Side-chain substitutions in a minibinder against a Lactobacillaceae Nudix hydrolase domain-containing protein

Target: MGYLLQLRQFVGHRPLISTGAATLVYNSKNQLLLVYRTDTHLWGLPSGSKELNEALETTAIREVAEETGIRISAPTFKTLLSGPQMQFKYPNGDQIDAVIVVYQATATDQPLLPQAGETERVRYFSLNALPAPDQLTGFSAAILKAAALIEPSS

Starting binder: MILSRIIKAPGVTLEEAEEWYQELQEVLREYKEKHREFVSVVLYAYKDEDDGENYFELAFFFYRDVDREDAEEIADEMEEKLRRKLERLIRRR

Structure prediction before any mutation:
């Protein structure tokens, strides 16, 4: 059970400050890796909160591998997001106020392996055919806008 | 700390690997409850360029401050369980 989920046992759905990583993973065709989440039924970047004593680069590597089966190495810093746009409420009522470091990485050709119970589908998308903002999680829409991969506000 | 175990399983398909990964989630939940030092296990699939066969890597993630010998023992235990699950899965062909 991860650190934030352990805290939920004590604080319920109240907002928790979360520090995590989201990764822009590109294949050799410059297509972006997205996951279709079981809980939201929305597309998003592979992402998750750091565990205690974990460097954020390791968080990025681990979350990509867990959710998609894709190995990345040496993810590089892209940007950091925090503030009001990074406050989210999950369908189960859990609330977070997130600080997300966005990494980028290139994957080698590997089979995609969706994570049971967390990820329904995993897919590479052409950059000119990304899901519409209303098909993206709030986190991932904010991140993709900040990375100039989708249009700011529409 | 990340520990790796290479699994050579000639003839295992990617569909079987996906089923194996589903069963891995059960082992993962068990070991997260038993061992506070353990973070996760993930499965990578690769294609051998020489013979075209799939091979696999189990990557075990531990907190940085864990004793390496303890982490190796946990990884060995989990690898054995996961290998047995794979063997049962391919016997059902």
């Amino acid at each position: 059970m991860g650190y934030l989920l352990q805290l939920r046992q004590f604080v319920g759905h109240r907002p928790l400050i979360s520090t995590g990583a989201a990764t822009l993973v590109y294949n050799s065709k410059n297509q972006l890796l997205l996951v279709y989440r079981t809980d939201t039924h929305l597309w998003g970047l592979p992402s998750g909160s750091k565990e205690l004593n974990e460097a954020l680069e390791t968080t990025a590597i681990r979350e990509v591998a867990e959710e998609t089966g894709i190995r990345i190495s040496a993810p590089t810093f892209k940007t950091l997001l925090s503030g009001p746009q990074m406050q989210f409420k999950y369908p189960n009522g859990d609330q977070i106020d997130a600080v997300i470091v966005v990494y980028q990485a290139t994957a080698t050709d590997q089979p995609l392996l969706p994570q049971a119970g967390e990820t329904e589908r995993v897919r590479y998308f052409s950059l000119n055919a990304l899901p519409a903002p209303d098909q993206l999680t709030g986190f991932s829409a904010a991140i993709l806008k900040a990375a100039a991969l989708i249009e700011p506000s529409s | 700390m990340i520990l790796s175990r290479i699994i050579k399983a000639p003839g295992v398909t990617l569909e079987e690997a996906e089923e194996w990964y589903q069963e891995l989630q059960e082992v993962l939940r068990e070991y997260k409850e038993k061992h506070r030092e353990f973070v996760s296990v993930v499965l990578y699939a690769y294609k051998d360029e020489d013979d075209g066969e799939n091979y696999f890597e189990l990557a075990f993630f531990f907190y940085r401050d864990v004793d390496r010998e303890d982490a190796e023992e946990i990884a060995d235990e989990m690898e054995e369980k996961l290998r047995r699950k794979l063997e049962r899965l391919i016997r059902r062909r």

The site combines a target helix bearing Thr58, Arg62, Ala65 and Glu66 with loops around Glu51, Arg71 and Leu113. The binder's second and third strands lie against that helix and the Arg71 loop, while its first helix meets the target stretch from Pro111 to Ala116.

All structures and binding effects here are predicted, and none has been measured. Substitutions are always in the binder. Each mutant is built on and compared with the reference, the best design up to that point.

1. Q22I, S40Y and Y44W together send computed binding sharply down, and the model cannot place the mutant reliably. In the reference, binder Gln22 touches target Ala116, Ser40 hydrogen-bonds to target Glu66, and Tyr44 lies across target Ala65, Gly69, Ile70 and Arg71. The larger rings may crowd the strand's contacts, but no single substitution can be blamed.

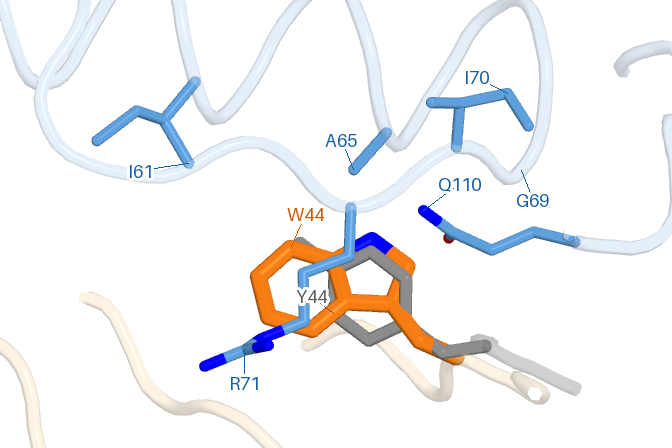
Y44W near target Ala65, Gly69, Ile70 and Arg71, with the old side chain gray, the new one orange and target residues blue. The close-ups each come from a single predicted structure, whose polar contacts are dashed; a bond that most other predictions lack is treated as absent in the text.

2. With A45Q and R64K, predicted affinity falls steeply and no dependable pose emerges. Binder Ala45 rests against target Pro111, a nonpolar neighbor that may suit a long polar glutamine poorly. Binder Arg64 only grazes target Asn53 and Ala55, and lysine keeps its charge, so position 45 is the likelier cause.

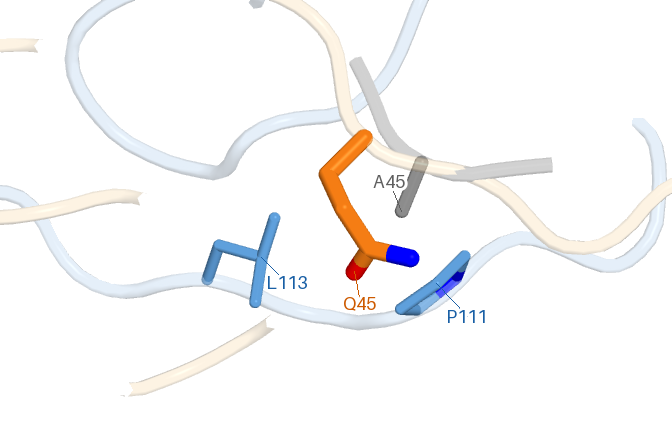
A45Q beside target Pro111 and Leu113.

3. Y44F plus Y46F gives a large predicted loss, leaving the binding mode uncertain. Both rings stay, and only their hydroxyls go. Binder Tyr46 hydrogen-bonds to target Arg71, which a phenylalanine side chain cannot do. That is a plausible explanation, though the Tyr44 hydroxyl may matter too.

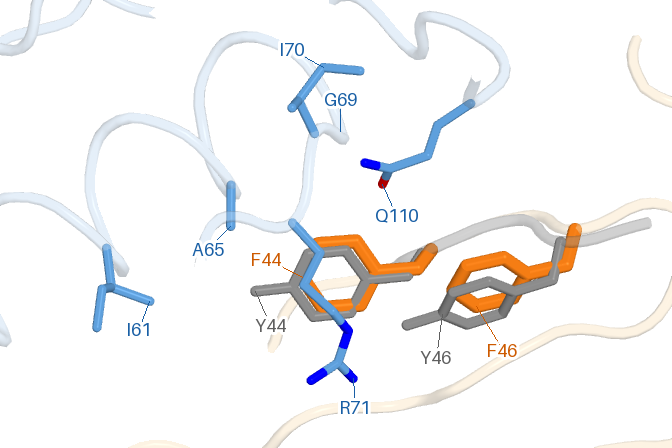
Y44F and Y46F with target Ala65, Ile70, Arg71 and Gln110.

4. The Q22W, Y44Q mutant is much less likely to bind, by the model, and has no trustworthy placement. Glutamine gives up the broad, flat face that binder Tyr44 lays over the end of the target helix, while tryptophan adds bulk near target Ala116. Either could be responsible.

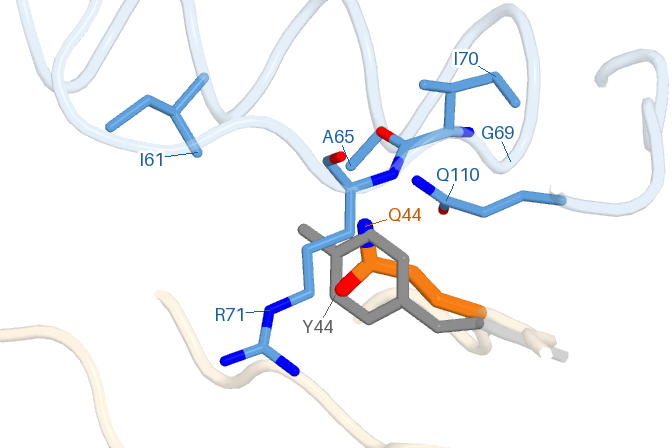
Y44Q near target Ala65, Gly69, Ile70 and Arg71.

5. Combining K32L with S40Y drives computed binding far down, again without a settled pose. Binder Lys32 only brushes target Met1, whereas Ser40 sits against target Arg62 and bonds to Glu66. Tyrosine also has a hydroxyl but holds it much farther from the backbone, so it probably cannot stand in for serine here.

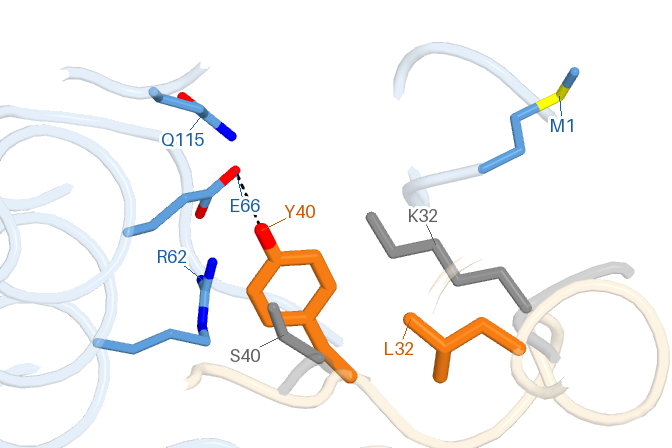
S40Y and K32L with target Met1, Arg62, Glu66 and Gln115.

6. Predicted affinity falls with L14K and Y46R. Binder Lys14 loses the contact that leucine makes with target Pro111, and Arg46 replaces a hydrogen bond to target Arg71 with a nearby like charge, which likely repels. The pose shifts as well. Binder Tyr21 loses its bond to the target Glu66 backbone and its contact with Pro114, and binder Gln22 leaves target Ala116.

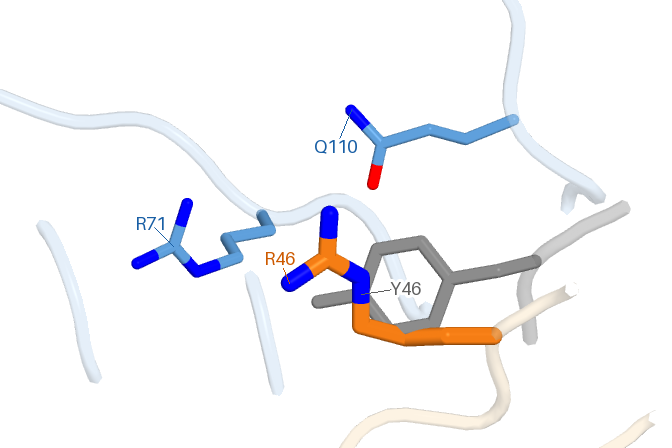
Y46R beside target Arg71 and Gln110.

7. V39I with A45V brings a predicted gain. Binder Ile39 leans on target Arg62 just as valine does, while Val45 keeps target Pro111 and also reaches Leu113. Both residues are beta-branched and suit a strand, and the added carbon may fill the interface better, even though binder Tyr21 loses target Pro114. This mutant becomes the reference.

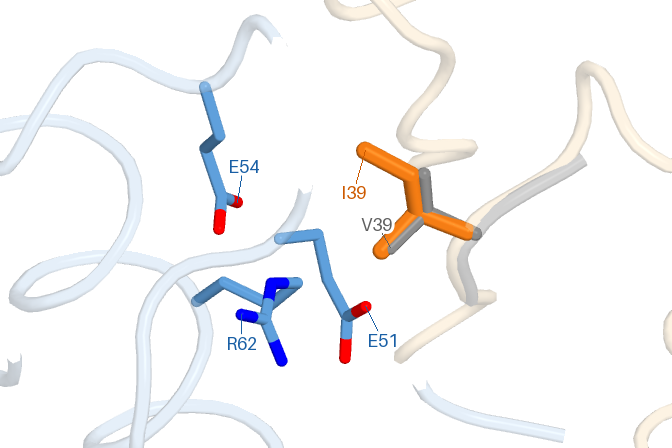
V39I among target Glu51, Glu54 and Arg62.

8. K8P and E18M make the design less likely to bind, by the model. Binder position 8 has no lasting target contact as either residue, although proline could alter its loop. Binder Glu18 rests on target Leu113, but Met18 only skims Leu113 and Pro114, and binder Tyr63 loses target Asn53. Looser contact may explain the result, and neither substitution is kept.

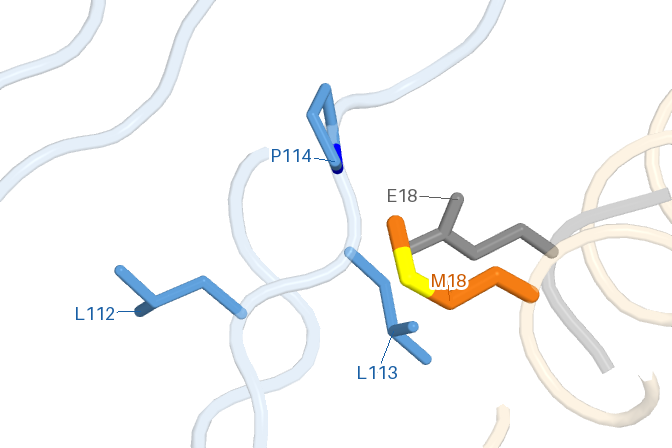
E18M near target Leu112, Leu113 and Pro114.

9. For Y44W and Y46E, computed binding goes down heavily and the model finds no convincing pose. Glutamate might look like a natural partner for target Arg71, but binder Glu57 already forms a salt bridge there, and Tyr46 already supplies a hydrogen bond. Since Y44W comes along, this says little about glutamate alone.

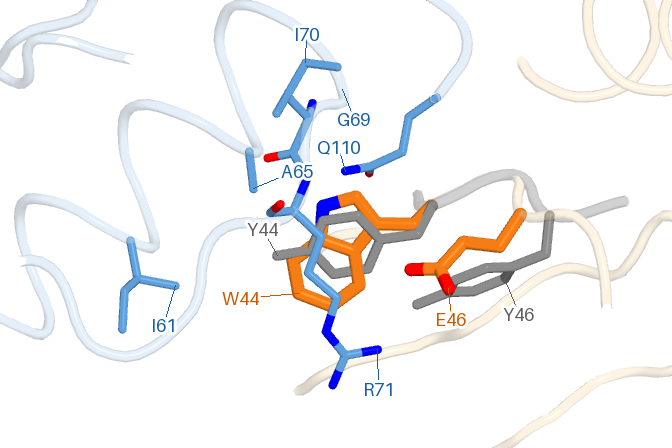
Y44W and Y46E with target Ala65, Ile70, Arg71 and Gln110.

10. A large predicted loss follows S40T, Y44W and R64K, with the complex poorly defined. Threonine keeps a hydroxyl but adds a methyl near target Arg62 and Glu66, and Lys64 is a mild change at the edge. Y44W is shared with mutants 1 and 9, suggesting that tryptophan fits poorly, although it never appears alone.

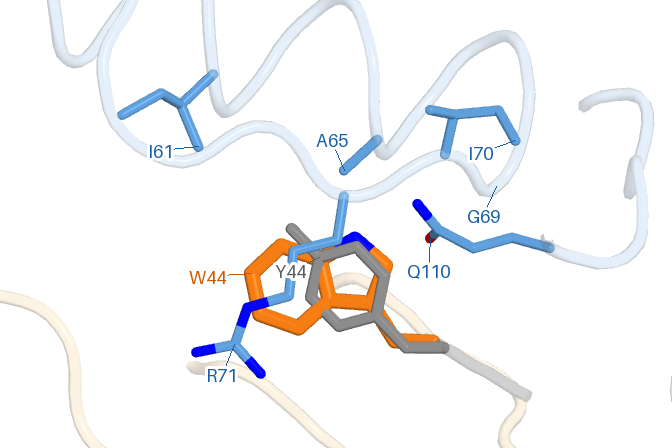
Y44W against target Ile61, Ala65, Ile70 and Arg71.

11. With L28R, N54P and Y63R, predicted affinity rises sharply. Binder Arg28 comes within light contact of target Glu66 and Gln115, where leucine has no stable partner, and Pro54 stays off the target. Binder Arg63 keeps target Asn53 but gives up tyrosine's contacts with Glu51 and Leu52. Binder Asp65 gains a hydrogen bond to target Asn53, while Glu18 loses target Leu113. Added positive charge may suit this glutamate-rich surface, but the contacts do not fully explain so large a change. All three carry forward.

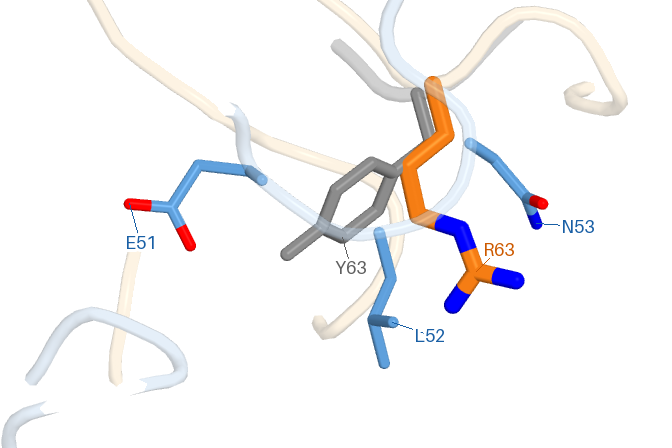
Y63R beside target Glu51, Leu52 and Asn53.

12. Q25K paired with V45E produces a steep predicted loss. Binder Lys25, like glutamine, makes only glancing contact around target Gln115 and Ala116. Binder Glu45 still touches target Pro111, but Leu14 no longer does. Holding a carboxylate against a nonpolar ring is probably costly, which fits the result with glutamine in mutant 2.

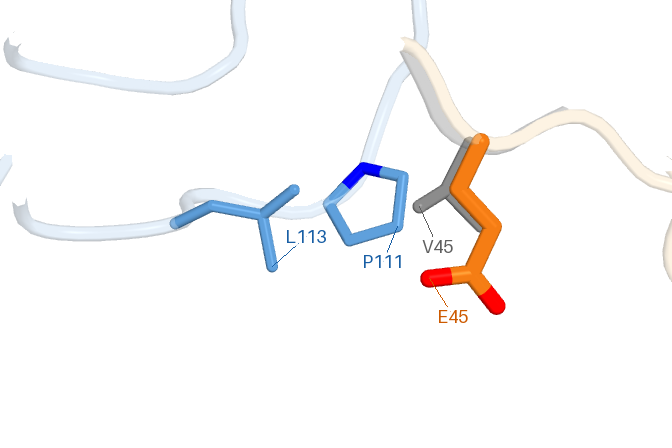
V45E next to target Pro111 and Leu113.

13. Computed binding goes up with L14H and Q22R, and the pair joins the reference. Binder His14 keeps target Pro111, adds Leu113 and hydrogen-bonds to the Leu112 backbone, something a leucine side chain cannot do. Binder Arg22 retains target Ala116, and Val45 regains contact with target Leu113. Histidine's compact polar ring looks like the main contributor, though its effect is not isolated.

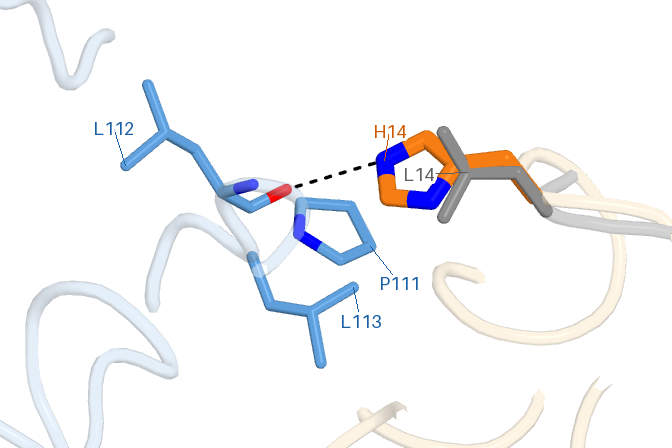
L14H with target Pro111, Leu112 and Leu113.

14. R28F, E57D and F61M leave the design far less likely to bind, by the model, and its position is unresolved. Phenylalanine removes binder Arg28's charge beside target Glu66. Aspartate shortens the side chain that forms the salt bridge to target Arg71. Methionine replaces the ring lying across target Thr58, Ile61 and Arg62. Any of these could account for the drop.

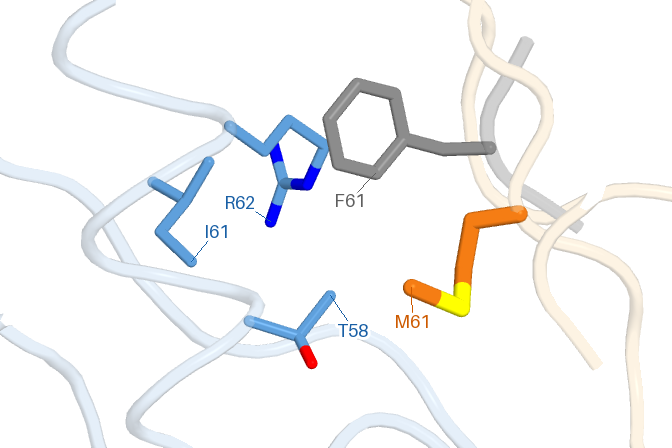
F61M near target Thr58, Ile61 and Arg62.

15. Predicted affinity rises with E18L, Y21K and R64D. Binder Leu18 settles onto target Leu113, which glutamate only grazes in the reference. Binder Lys21 keeps the bond to the target Glu66 backbone, adds one to the Leu113 backbone, and lies along Leu113 and Gln115. Its amine plausibly bridges the two backbone carbonyls. Binder Asp64 preserves a main-chain bond with target Asn53 despite the charge reversal. Elsewhere, binder Arg28 bonds to target Gln115 and Asp65 closes on target Asn53, while His14 loses its packing with target Pro111 and Leu113. This is the new reference.

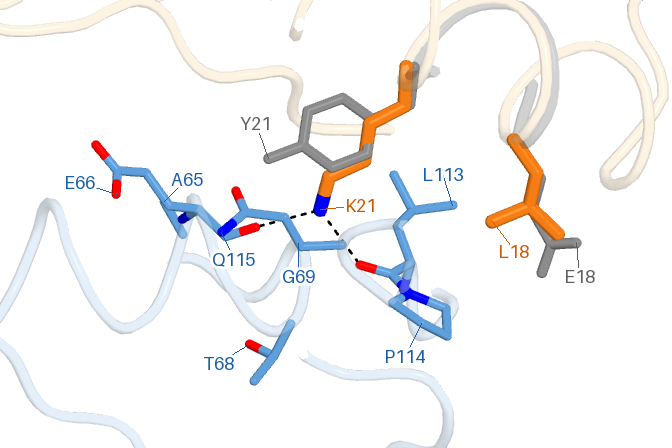
Y21K and E18L with target Glu66, Leu113, Pro114 and Gln115.

16. L43I, Y44R and F61Q cause a large predicted loss, and no reliable complex results. Isoleucine reshapes the binder's contact with target Leu113, arginine puts positive charge near target Arg71, and glutamine removes the ring over target Thr58, Ile61 and Arg62. Losing both aromatic faces is a reasonable explanation, but the effects cannot be separated.

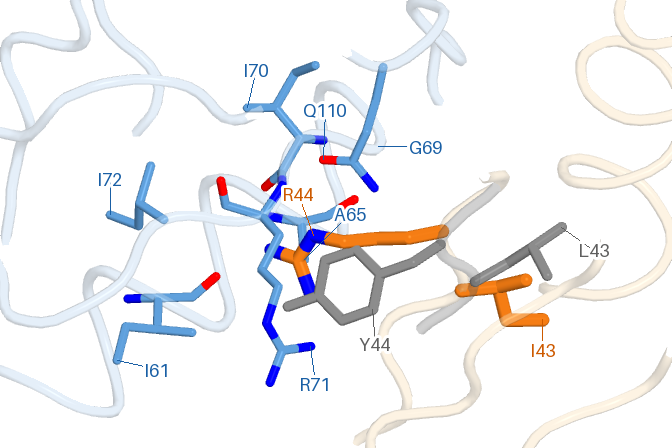
Y44R and L43I, overlaid on the reference's pose, near target Ala65, Ile70, Arg71 and Gln110.

The best design overall is mutant 15, which carries L14H, E18L, Y21K, Q22R, L28R, V39I, A45V, N54P, Y63R and R64D. Its predicted binding is far better than the starting binder's, and its interface is modelled with confidence.

Final binder: MILSRIIKAPGVTHEEALEWKRELQEVRREYKEKHREFISVVLYVYKDEDDGEPYFELAFFFRDDVDREDAEEIADEMEEKLRRKLERLIRRR

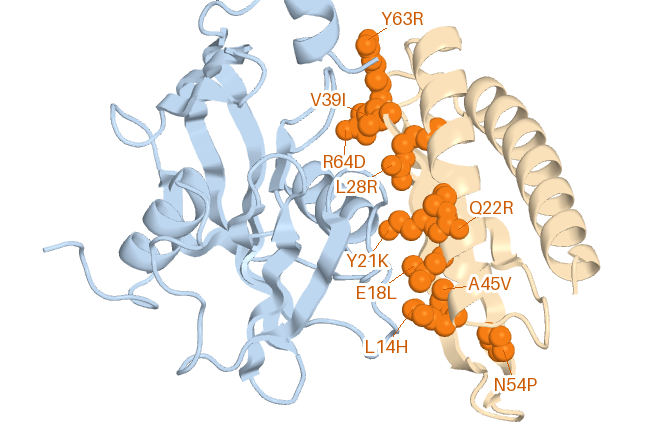
The final complex, with the target pale blue, the binder pale orange and side chains that differ from the start as orange spheres.

So what does this target want? Every substitution comes in a group, so individual preferences are inferences. On the binder's strands, the predictions favor keeping Ser40 for target Glu66, Tyr46 and Glu57 for target Arg71, and the rings of Tyr44 and Phe61 against the target helix. Every mutant that changes one of these has lower computed binding. Binder Val42 and Leu43 supply further nonpolar contact.

Around target Pro111 and Leu113, the predictions favor modest hydrophobic side chains, namely binder Val45 and Leu18, with His14 and Lys21 bonding to the exposed target backbone. They also favor binder Ile39 against target Arg62, Arg28 near target Glu66 and Gln115, and a polar binder loop at positions 63 to 65 beside target Asn53.

The changes to avoid, on these predictions, are extra bulk at binder position 40, replacing Tyr44 even with another aromatic, glutamine or glutamate at position 45, and positive charge facing target Arg71.